# Designing an antibody Fv against a Cytobacillus spore coat protein

The target, a spore coat protein from Cytobacillus: MSQRLNEKELDAVIDILKDVVNVHKTLFDDLRPMQEENPNHQMFLLQKEKVEFYQTIIQKLNQQHRKVN

The starting Fv, with heavy (H:) and light (L:) chains each numbered sequentially, and target residues left unprefixed: VH: QVQLVQSGAELKKPGASVKLSCKASGYTFTDHWISWVKQATGQGLEWIGEIDPEDGEAYYNEKFKGRATLTADKSTSTAYMELRSLRSEDSAVYFCARLGFLDAADIWGTGTTVTVSS VL: DIQMTQSPSSLSASVGDRVTITCKASDHIKSYLAWYQQKPGQAPRLLISGANFLDTGVPSRFSGSGTGKDYTLTISSLQPEDFATYYCQQSRRLPSTFGGGTKVEIK

Co-folded model of the target and the binder:
Amino acid sequence: MSQRLNEKELDAVIDILKDVVNVHKTLFDDLRPMQEENPNHQMFLLQKEKVEFYQTIIQKLNQQHRKVN
Amino acid sequence: QVQLVQSGAELKKPGASVKLSCKASGYTFTDHWISWVKQATGQGLEWIGEIDPEDGEAYYNEKFKGRATLTADKSTSTAYMELRSLRSEDSAVYFCARLGFLDAADIWGTGTTVTVSS
Amino acid sequence: DIQMTQSPSSLSASVGDRVTITCKASDHIKSYLAWYQQKPGQAPRLLISGANFLDTGVPSRFSGSGTGKDYTLTISSLQPEDFATYYCQQSRRLPSTFGGGTKVEIK
Repeated sequence: MSQRLNEKELDAVIDILKDVVNVHKTLFDDLRPMQEENPNHQMFLLQKEKVEFYQTIIQKLNQQHRKVN
Repeated sequence: QVQLVQSGAELKKPGASVKLSCKASGYTFTDHWISWVKQATGQGLEWIGEIDPEDGEAYYNEKFKGRATLTADKSTSTAYMELRSLRSEDSAVYFCARLGFLDAADIWGTGTTVTVSS
Repeated sequence: DIQMTQSPSSLSASVGDRVTITCKASDHIKSYLAWYQQKPGQAPRLLISGANFLDTGVPSRFSGSGTGKDYTLTISSLQPEDFATYYCQQSRRLPSTFGGGTKVEIK
């Protein structure tokens, strides 16, 4: 049986994703000096990709939340 | 380079209408909502409404009582705000802004000044 | 509607001072709070989203905190370029609402 997430469940998921974004953003910022020396620094690019990915998910969930009322 | 470019200043008489444009570039237009914000000279910020460019659904501050209409044109990546039945208190700078993480406005246009004078 | 009460409305401080600005919501906003900086003649600039997430390129002397109804922006060591007006905004419920602003003047 499939069920839609209610407002409380959406808030809980978004709170978890905010913590995930913060972890990757912190790593991303810590690695910036290495990226400046090597633009293809793999760990830096991975953290940046993770931040962008999770931020997009949060944004989509918020948009669905507002449309549901 | 993500940016929102707004149309030029407008001088209007009371009772007229104005339609402001906000052209987006540097990102996928339909991935982000656009909000509109009013700032009268020397005053704070007031939310007018916001629109989802994907389906054109818009939400409004009741204070504008159906005088504001938000639209979006996906083919030109441009959002519009029309404000009808202009009054002197509508004189303000009008900003468009892109909504990002947790609906924070992460990119702002430079604003369009609307002057309503009798 | 959720009212945002921002205080103080203005303040004067010296370079190097710790500055604290508060926003109180009339109902719980669950950290759906943003802080903006606006200099004269310019558009607002995002500083903080989600109560405590510093936006990219914002100096680390800016920080945000708070939960529920009570939120704070802190500038740990005020710099001359921090002369501006600061606004909070809640986006938990429509209509989205701003605080009244805090004008920070550098002595």

All structures and binding effects here were computed rather than measured, and they may be mistaken.

## Heavy-chain loops near Q55 and Q59

We begin in CDR-H3, with F to D at position H:101. The interface was predicted to become weaker. H:F101 had rested against K18, Q55 and I58, whereas the variant could not be placed reliably on the target. A small, charged aspartate was probably a poor substitute for a ring covering nonpolar surface.

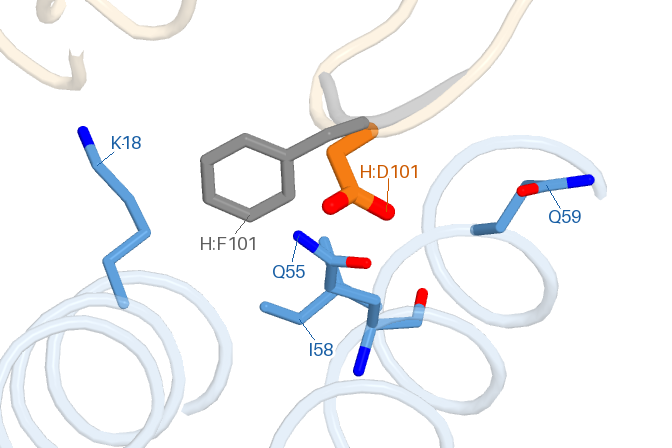
F to D at position H:101, overlaid on the earlier pose near K18, Q55, I58 and Q59, with the old side chain gray, the new one orange and target residues blue. Here and below, any dashes link polar atoms that lie close in one sampled model; only those that persist from model to model count as bonds in the text.

With D to S at position H:31, in CDR-H1, the binder was expected to bind less avidly than the baseline. Its placement was again uncertain. H:D31 had hydrogen-bonded to Q59 through its backbone, which serine also has, so the contacts did not explain this result.

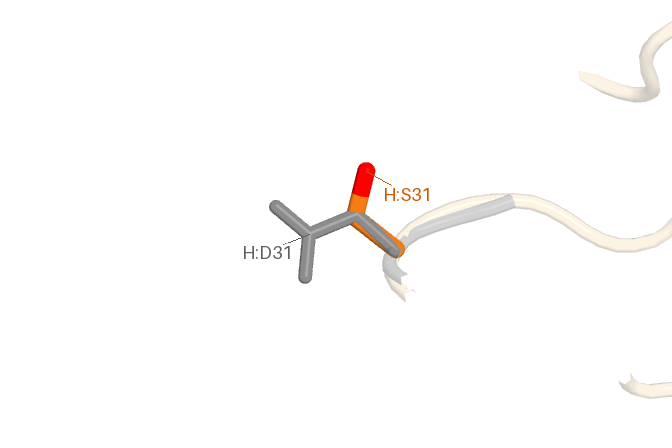
D to S at position H:31, overlaid on the earlier pose, with no target residue close enough to draw.

## Light-chain loops along the helices

Where L to K at position L:94 was made, in CDR-L3, predicted affinity climbed sharply. The leucine had leaned on R66, and the lysine hydrogen-bonded to that residue's backbone. Why would a lysine suit a spot beside an arginine? Plausibly because backbone carbonyls near the end of a helix welcome a positive donor.

The wider interface shifted too. H:D31 gained a backbone hydrogen bond to Q63, H:L99 met R66, and L:R92 bonded to H65, while the links from L:K30 to D11 and L:L54 to K25 disappeared. This variant became the baseline.

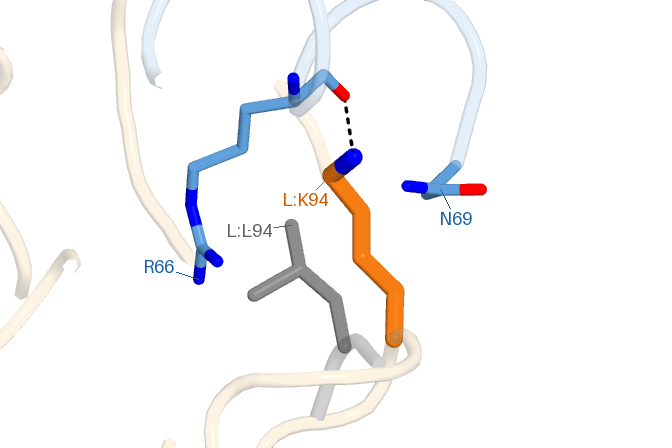
L to K at position L:94, beside R66 and N69.

F to L at position L:53, in CDR-L2, seemed unfavorable to modelled binding. The ring had covered K18, V21 and N22, while leucine touched V21 and K25. The backbone of L:G50 picked up a hydrogen bond to K18, but H:L99 left R66. This patch apparently preferred a broad, flat side chain.

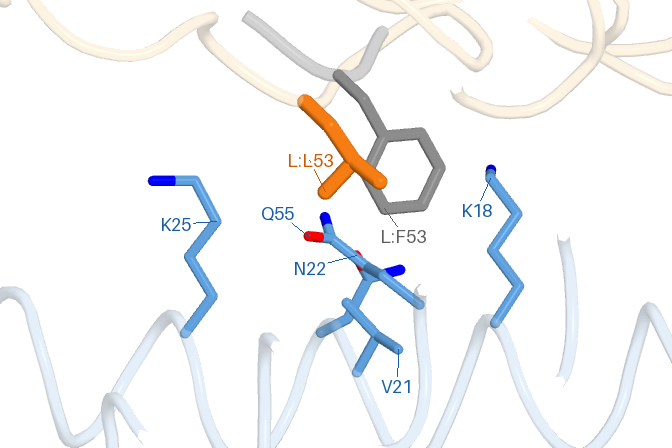
F to L at position L:53, with K18, V21, N22 and K25.

Checked in silico, K to D at position L:94 looked like a major downgrade. Where lysine had bonded to the backbone of R66, aspartate left no trustworthy binding pose. That fitted our earlier reading: carbonyl oxygens would attract lysine, tolerate leucine and repel a carboxylate.

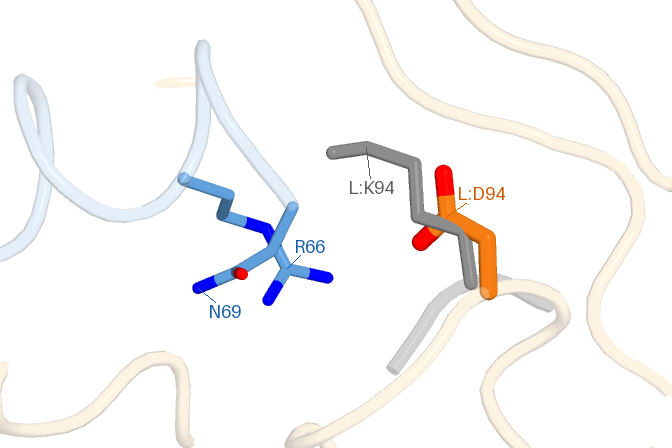
K to D at position L:94, overlaid on the earlier pose near R66 and N69.

Next door, under R to L at position L:93, the computed interaction was disfavored. Arginine had formed a salt bridge with E7 and a hydrogen bond with N69, and leucine merely grazed N69. A new backbone-to-backbone bond between L:K94 and N69 evidently did not compensate, and H:L99 also lost touch with R66.

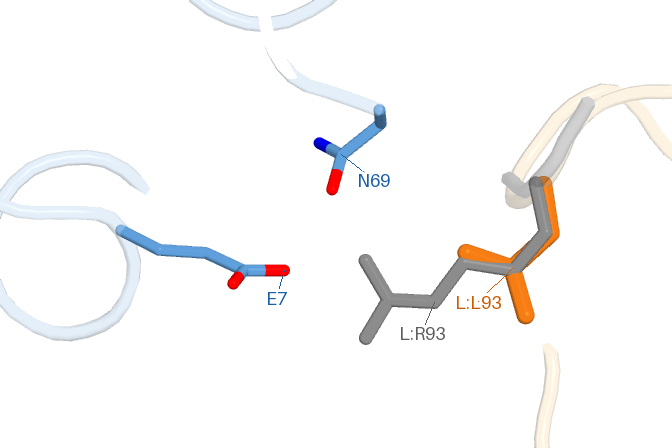
R to L at position L:93, with E7 and N69.

Under R to H at position L:93, the modelled interface also became weaker. Histidine held no lasting contact with the target, although L:K30 recovered its salt bridge to D11. Histidine is shorter and mostly uncharged, so together the two replacements suggested that E7 called for both reach and positive charge.

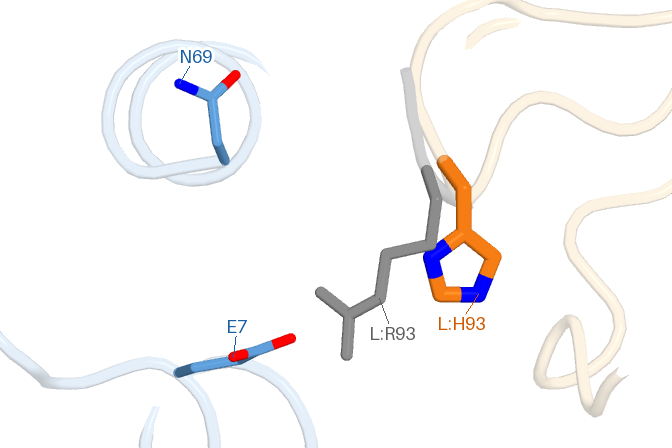
R to H at position L:93, with E7 and N69.

## Around R66 and K67

Back in CDR-H1, the binder with W to F at position H:33 was predicted to bind more avidly than the baseline. Phenylalanine kept tryptophan's packing against Q63, R66 and K67 and added a backbone hydrogen bond to Q63, while H:H32 settled against Q59. Perhaps the smaller ring let the loop sit closer. This edit joined the baseline.

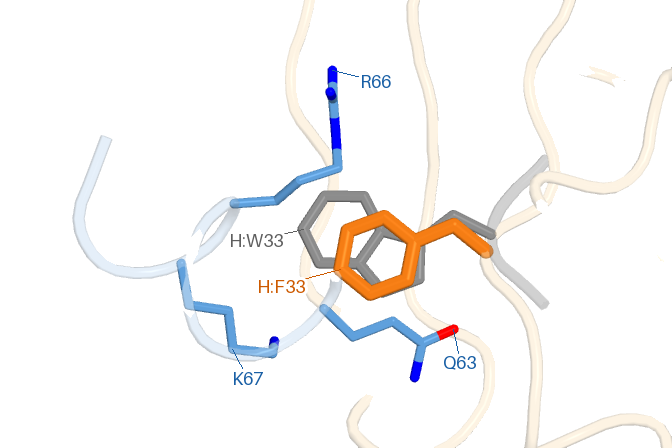
W to F at position H:33, against Q63, R66 and K67.

Where E to Y at position H:50 was made, in CDR-H2, computed affinity slipped. Tyrosine lay against R66 in place of glutamate's salt bridge. H:H32 gained a hydrogen bond to Q59, H:Y59 reached K67, and the like charges of L:K94 and R66 were no longer close. Even so, losing the charge pair seemed to count for more.

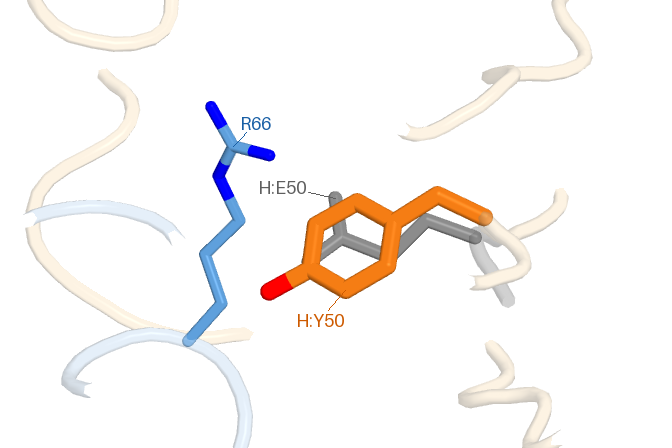
E to Y at position H:50, beside R66.

E to L at position H:50 likewise appeared unfavorable to predicted binding. Leucine also offered R66 only packing. L:K94 came to rest on R66, but H:L99 and H:D103 lost their packing there, and H:F33 lost its bond to Q63. With neither aromatic nor aliphatic bulk serving as well, the negative charge was probably what mattered.

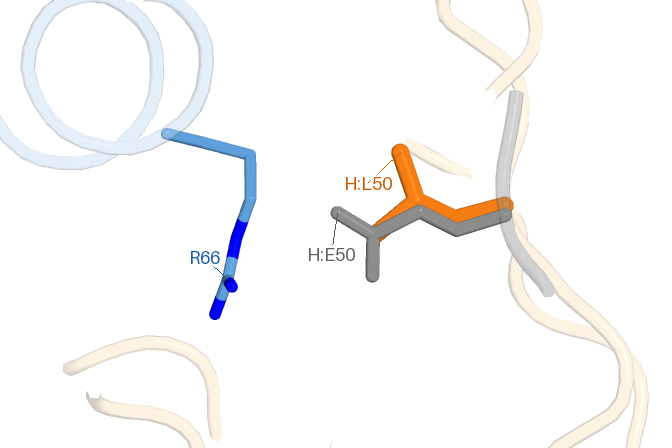
E to L at position H:50, beside R66.

D to T at position H:103, in CDR-H3, looked like a wash in the calculations. Aspartate had touched N62 and R66 and formed a salt bridge with the latter. Threonine kept only the packing on R66, where L:K94 gained contact and H:L99 lost it. Notice the contrast: this salt bridge appeared dispensable, perhaps because H:E50 still paired with the same arginine. The baseline stayed unchanged.

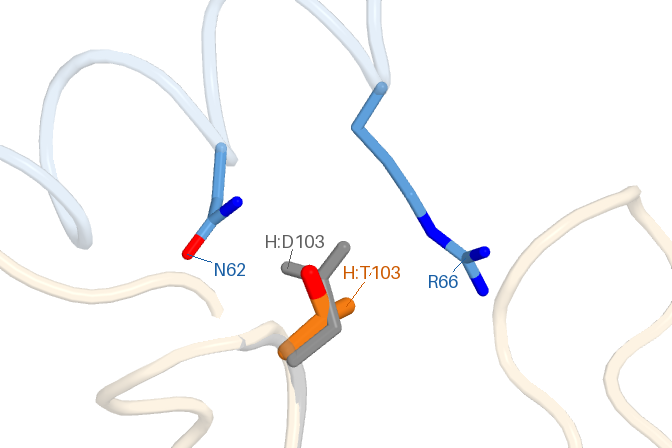
D to T at position H:103, with N62 and R66.

One variant combined D to K at position H:31, F to L at position H:33 and D to H at position H:55. Its predicted interaction was strongly disfavored. The old residues had supplied backbone bonds to Q59 and Q63, a ring against Q63, R66 and K67, and a salt bridge to K67. Afterwards, no dependable pose emerged. Removing acids and a ring beside a basic patch could account for that, but no edit could be singled out.

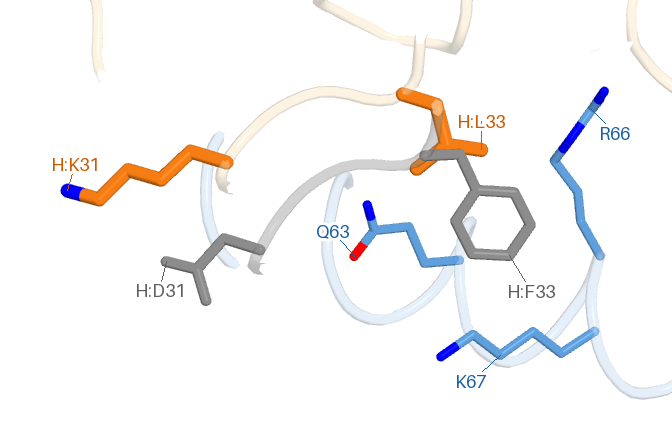
F to L at position H:33 and D to K at position H:31, with Q63, R66 and K67.

Under D to S at position H:55, E to H at position H:57 and L to I at position H:102, the interface was predicted to become much weaker. Both acids had formed salt bridges with K67, and neither replacement engaged the target steadily. Isoleucine kept leucine's contact with K18 but lost its packing on I58 and its backbone bond to N62. New packing of L:Y32 on N62 and L:K94 on R66 seemed small compensation. Either the lost charges or the altered CDR-H3 fit could have been responsible.

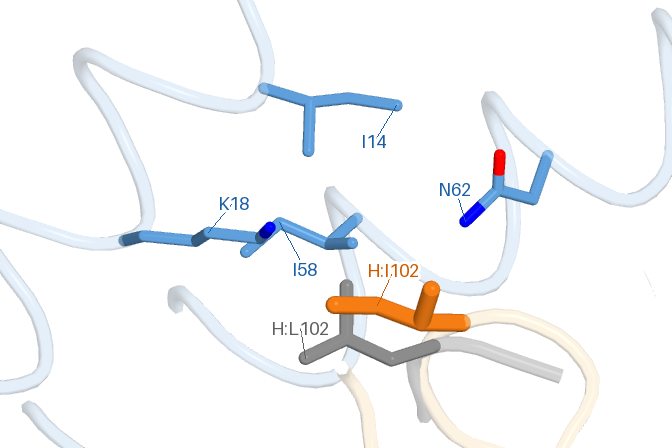
L to I at position H:102, with I14, K18, I58 and N62.

## Where the two chains meet the target

With S to V at position L:91, in CDR-L3, the binder was expected to bind about as avidly as the baseline. The hydrogen bond to R66 came from this residue's backbone and survived, which may explain the tolerance. Contacts from H:H32 to Q59, H:D52 to K67 and L:R92 to H65 dropped away, and the baseline was retained.

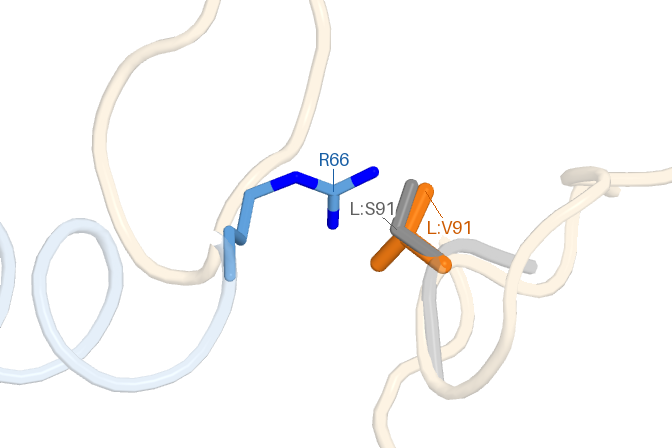
S to V at position L:91, beside R66.

Where D to T at position H:103, Y to D at position L:32 and S to V at position L:91 were made together, predicted affinity climbed. Threonine again gave up the salt bridge but stayed against R66, and valine kept the backbone bond. In CDR-L1, tyrosine's hydrogen bond to N62 vanished, and aspartate found no stable partner. Meanwhile R66 gained a hydrogen bond from L:S96 and packing from L:K94, while losing H:L99.

The threonine and valine had each been neutral alone, but the aspartate was never tried separately, so we could not tell its effect from that of the combination. All three edits entered the baseline.

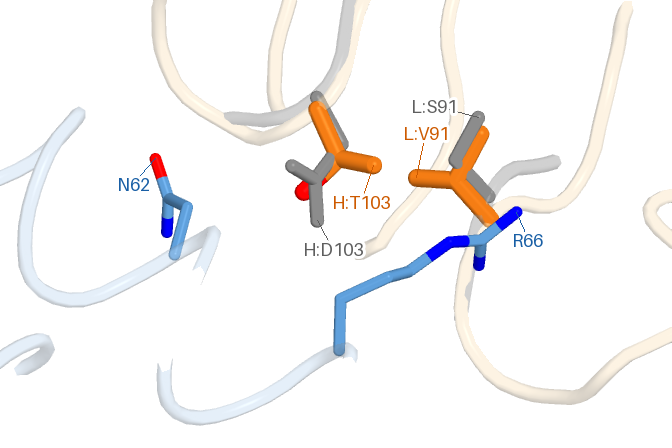
D to T at position H:103 and S to V at position L:91, with N62 and R66.

The combination of L to I at position H:99, S to T at position L:31 and S to T at position L:96 seemed unfavorable to computed binding. H:99 only brushed Q59 and Q63, before and after. L:31 went from grazing K18 to hydrogen-bonding with it, while L:96 went from hydrogen-bonding with R66 to scarcely reaching it. That lost bond was a plausible cause, though it was not isolated.

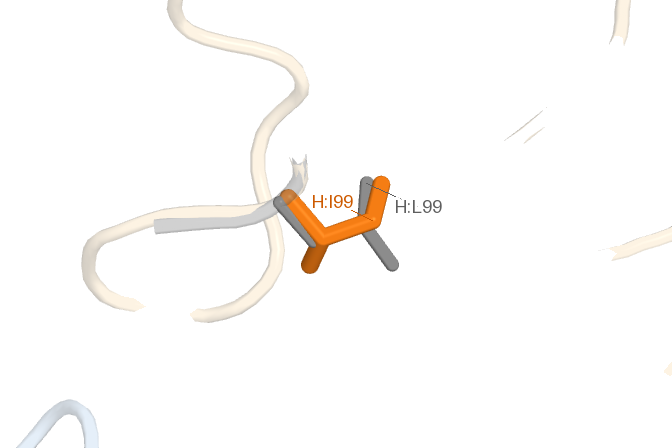
L to I at position H:99, with no target residue close enough to draw.

## The whole interface

The best design carried H:F33, H:T103, L:D32, L:V91 and L:K94. It had a confidently modelled interface and was predicted to bind far better than the starting Fv.

Its sequence was: VH: QVQLVQSGAELKKPGASVKLSCKASGYTFTDHFISWVKQATGQGLEWIGEIDPEDGEAYYNEKFKGRATLTADKSTSTAYMELRSLRSEDSAVYFCARLGFLTAADIWGTGTTVTVSS VL: DIQMTQSPSSLSASVGDRVTITCKASDHIKSDLAWYQQKPGQAPRLLISGANFLDTGVPSRFSGSGTGKDYTLTISSLQPEDFATYYCQQVRRKPSTFGGGTKVEIK

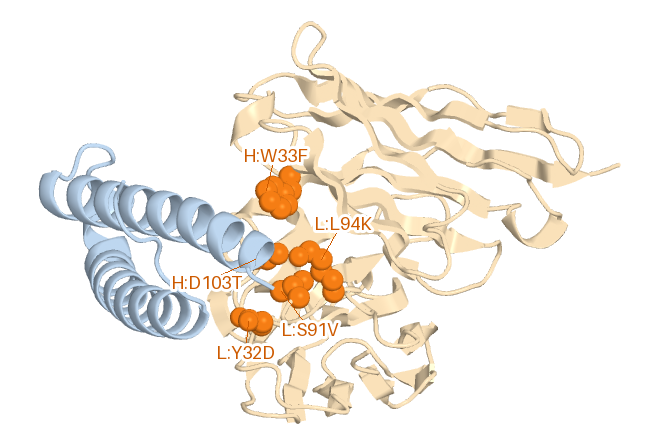
The final complex, with the target pale blue, the binder pale orange and side chains that differ from the start as orange spheres.

So what did this target want? The predictions favored a binder built around R66, with glutamate at H:50 for its charge, lysine at L:94 for its backbone and, more tentatively, serine at L:96. Beside it, they favored phenylalanine over tryptophan at H:33. The acids at H:52, H:55 and H:57 paired with K67, though their individual worth was untested.

Elsewhere, the predictions favored arginine at L:93 facing E7, aspartate at H:31, and aromatic rings at H:101 against Q55 and I58 and at L:53 against K18, V21 and N22. H:103 and L:91 tolerated small, branched side chains. The changes to avoid were an acid at L:94 or H:101, an uncharged residue at H:50 or L:93, leucine at L:53, and combinations that stripped the acids from around K67.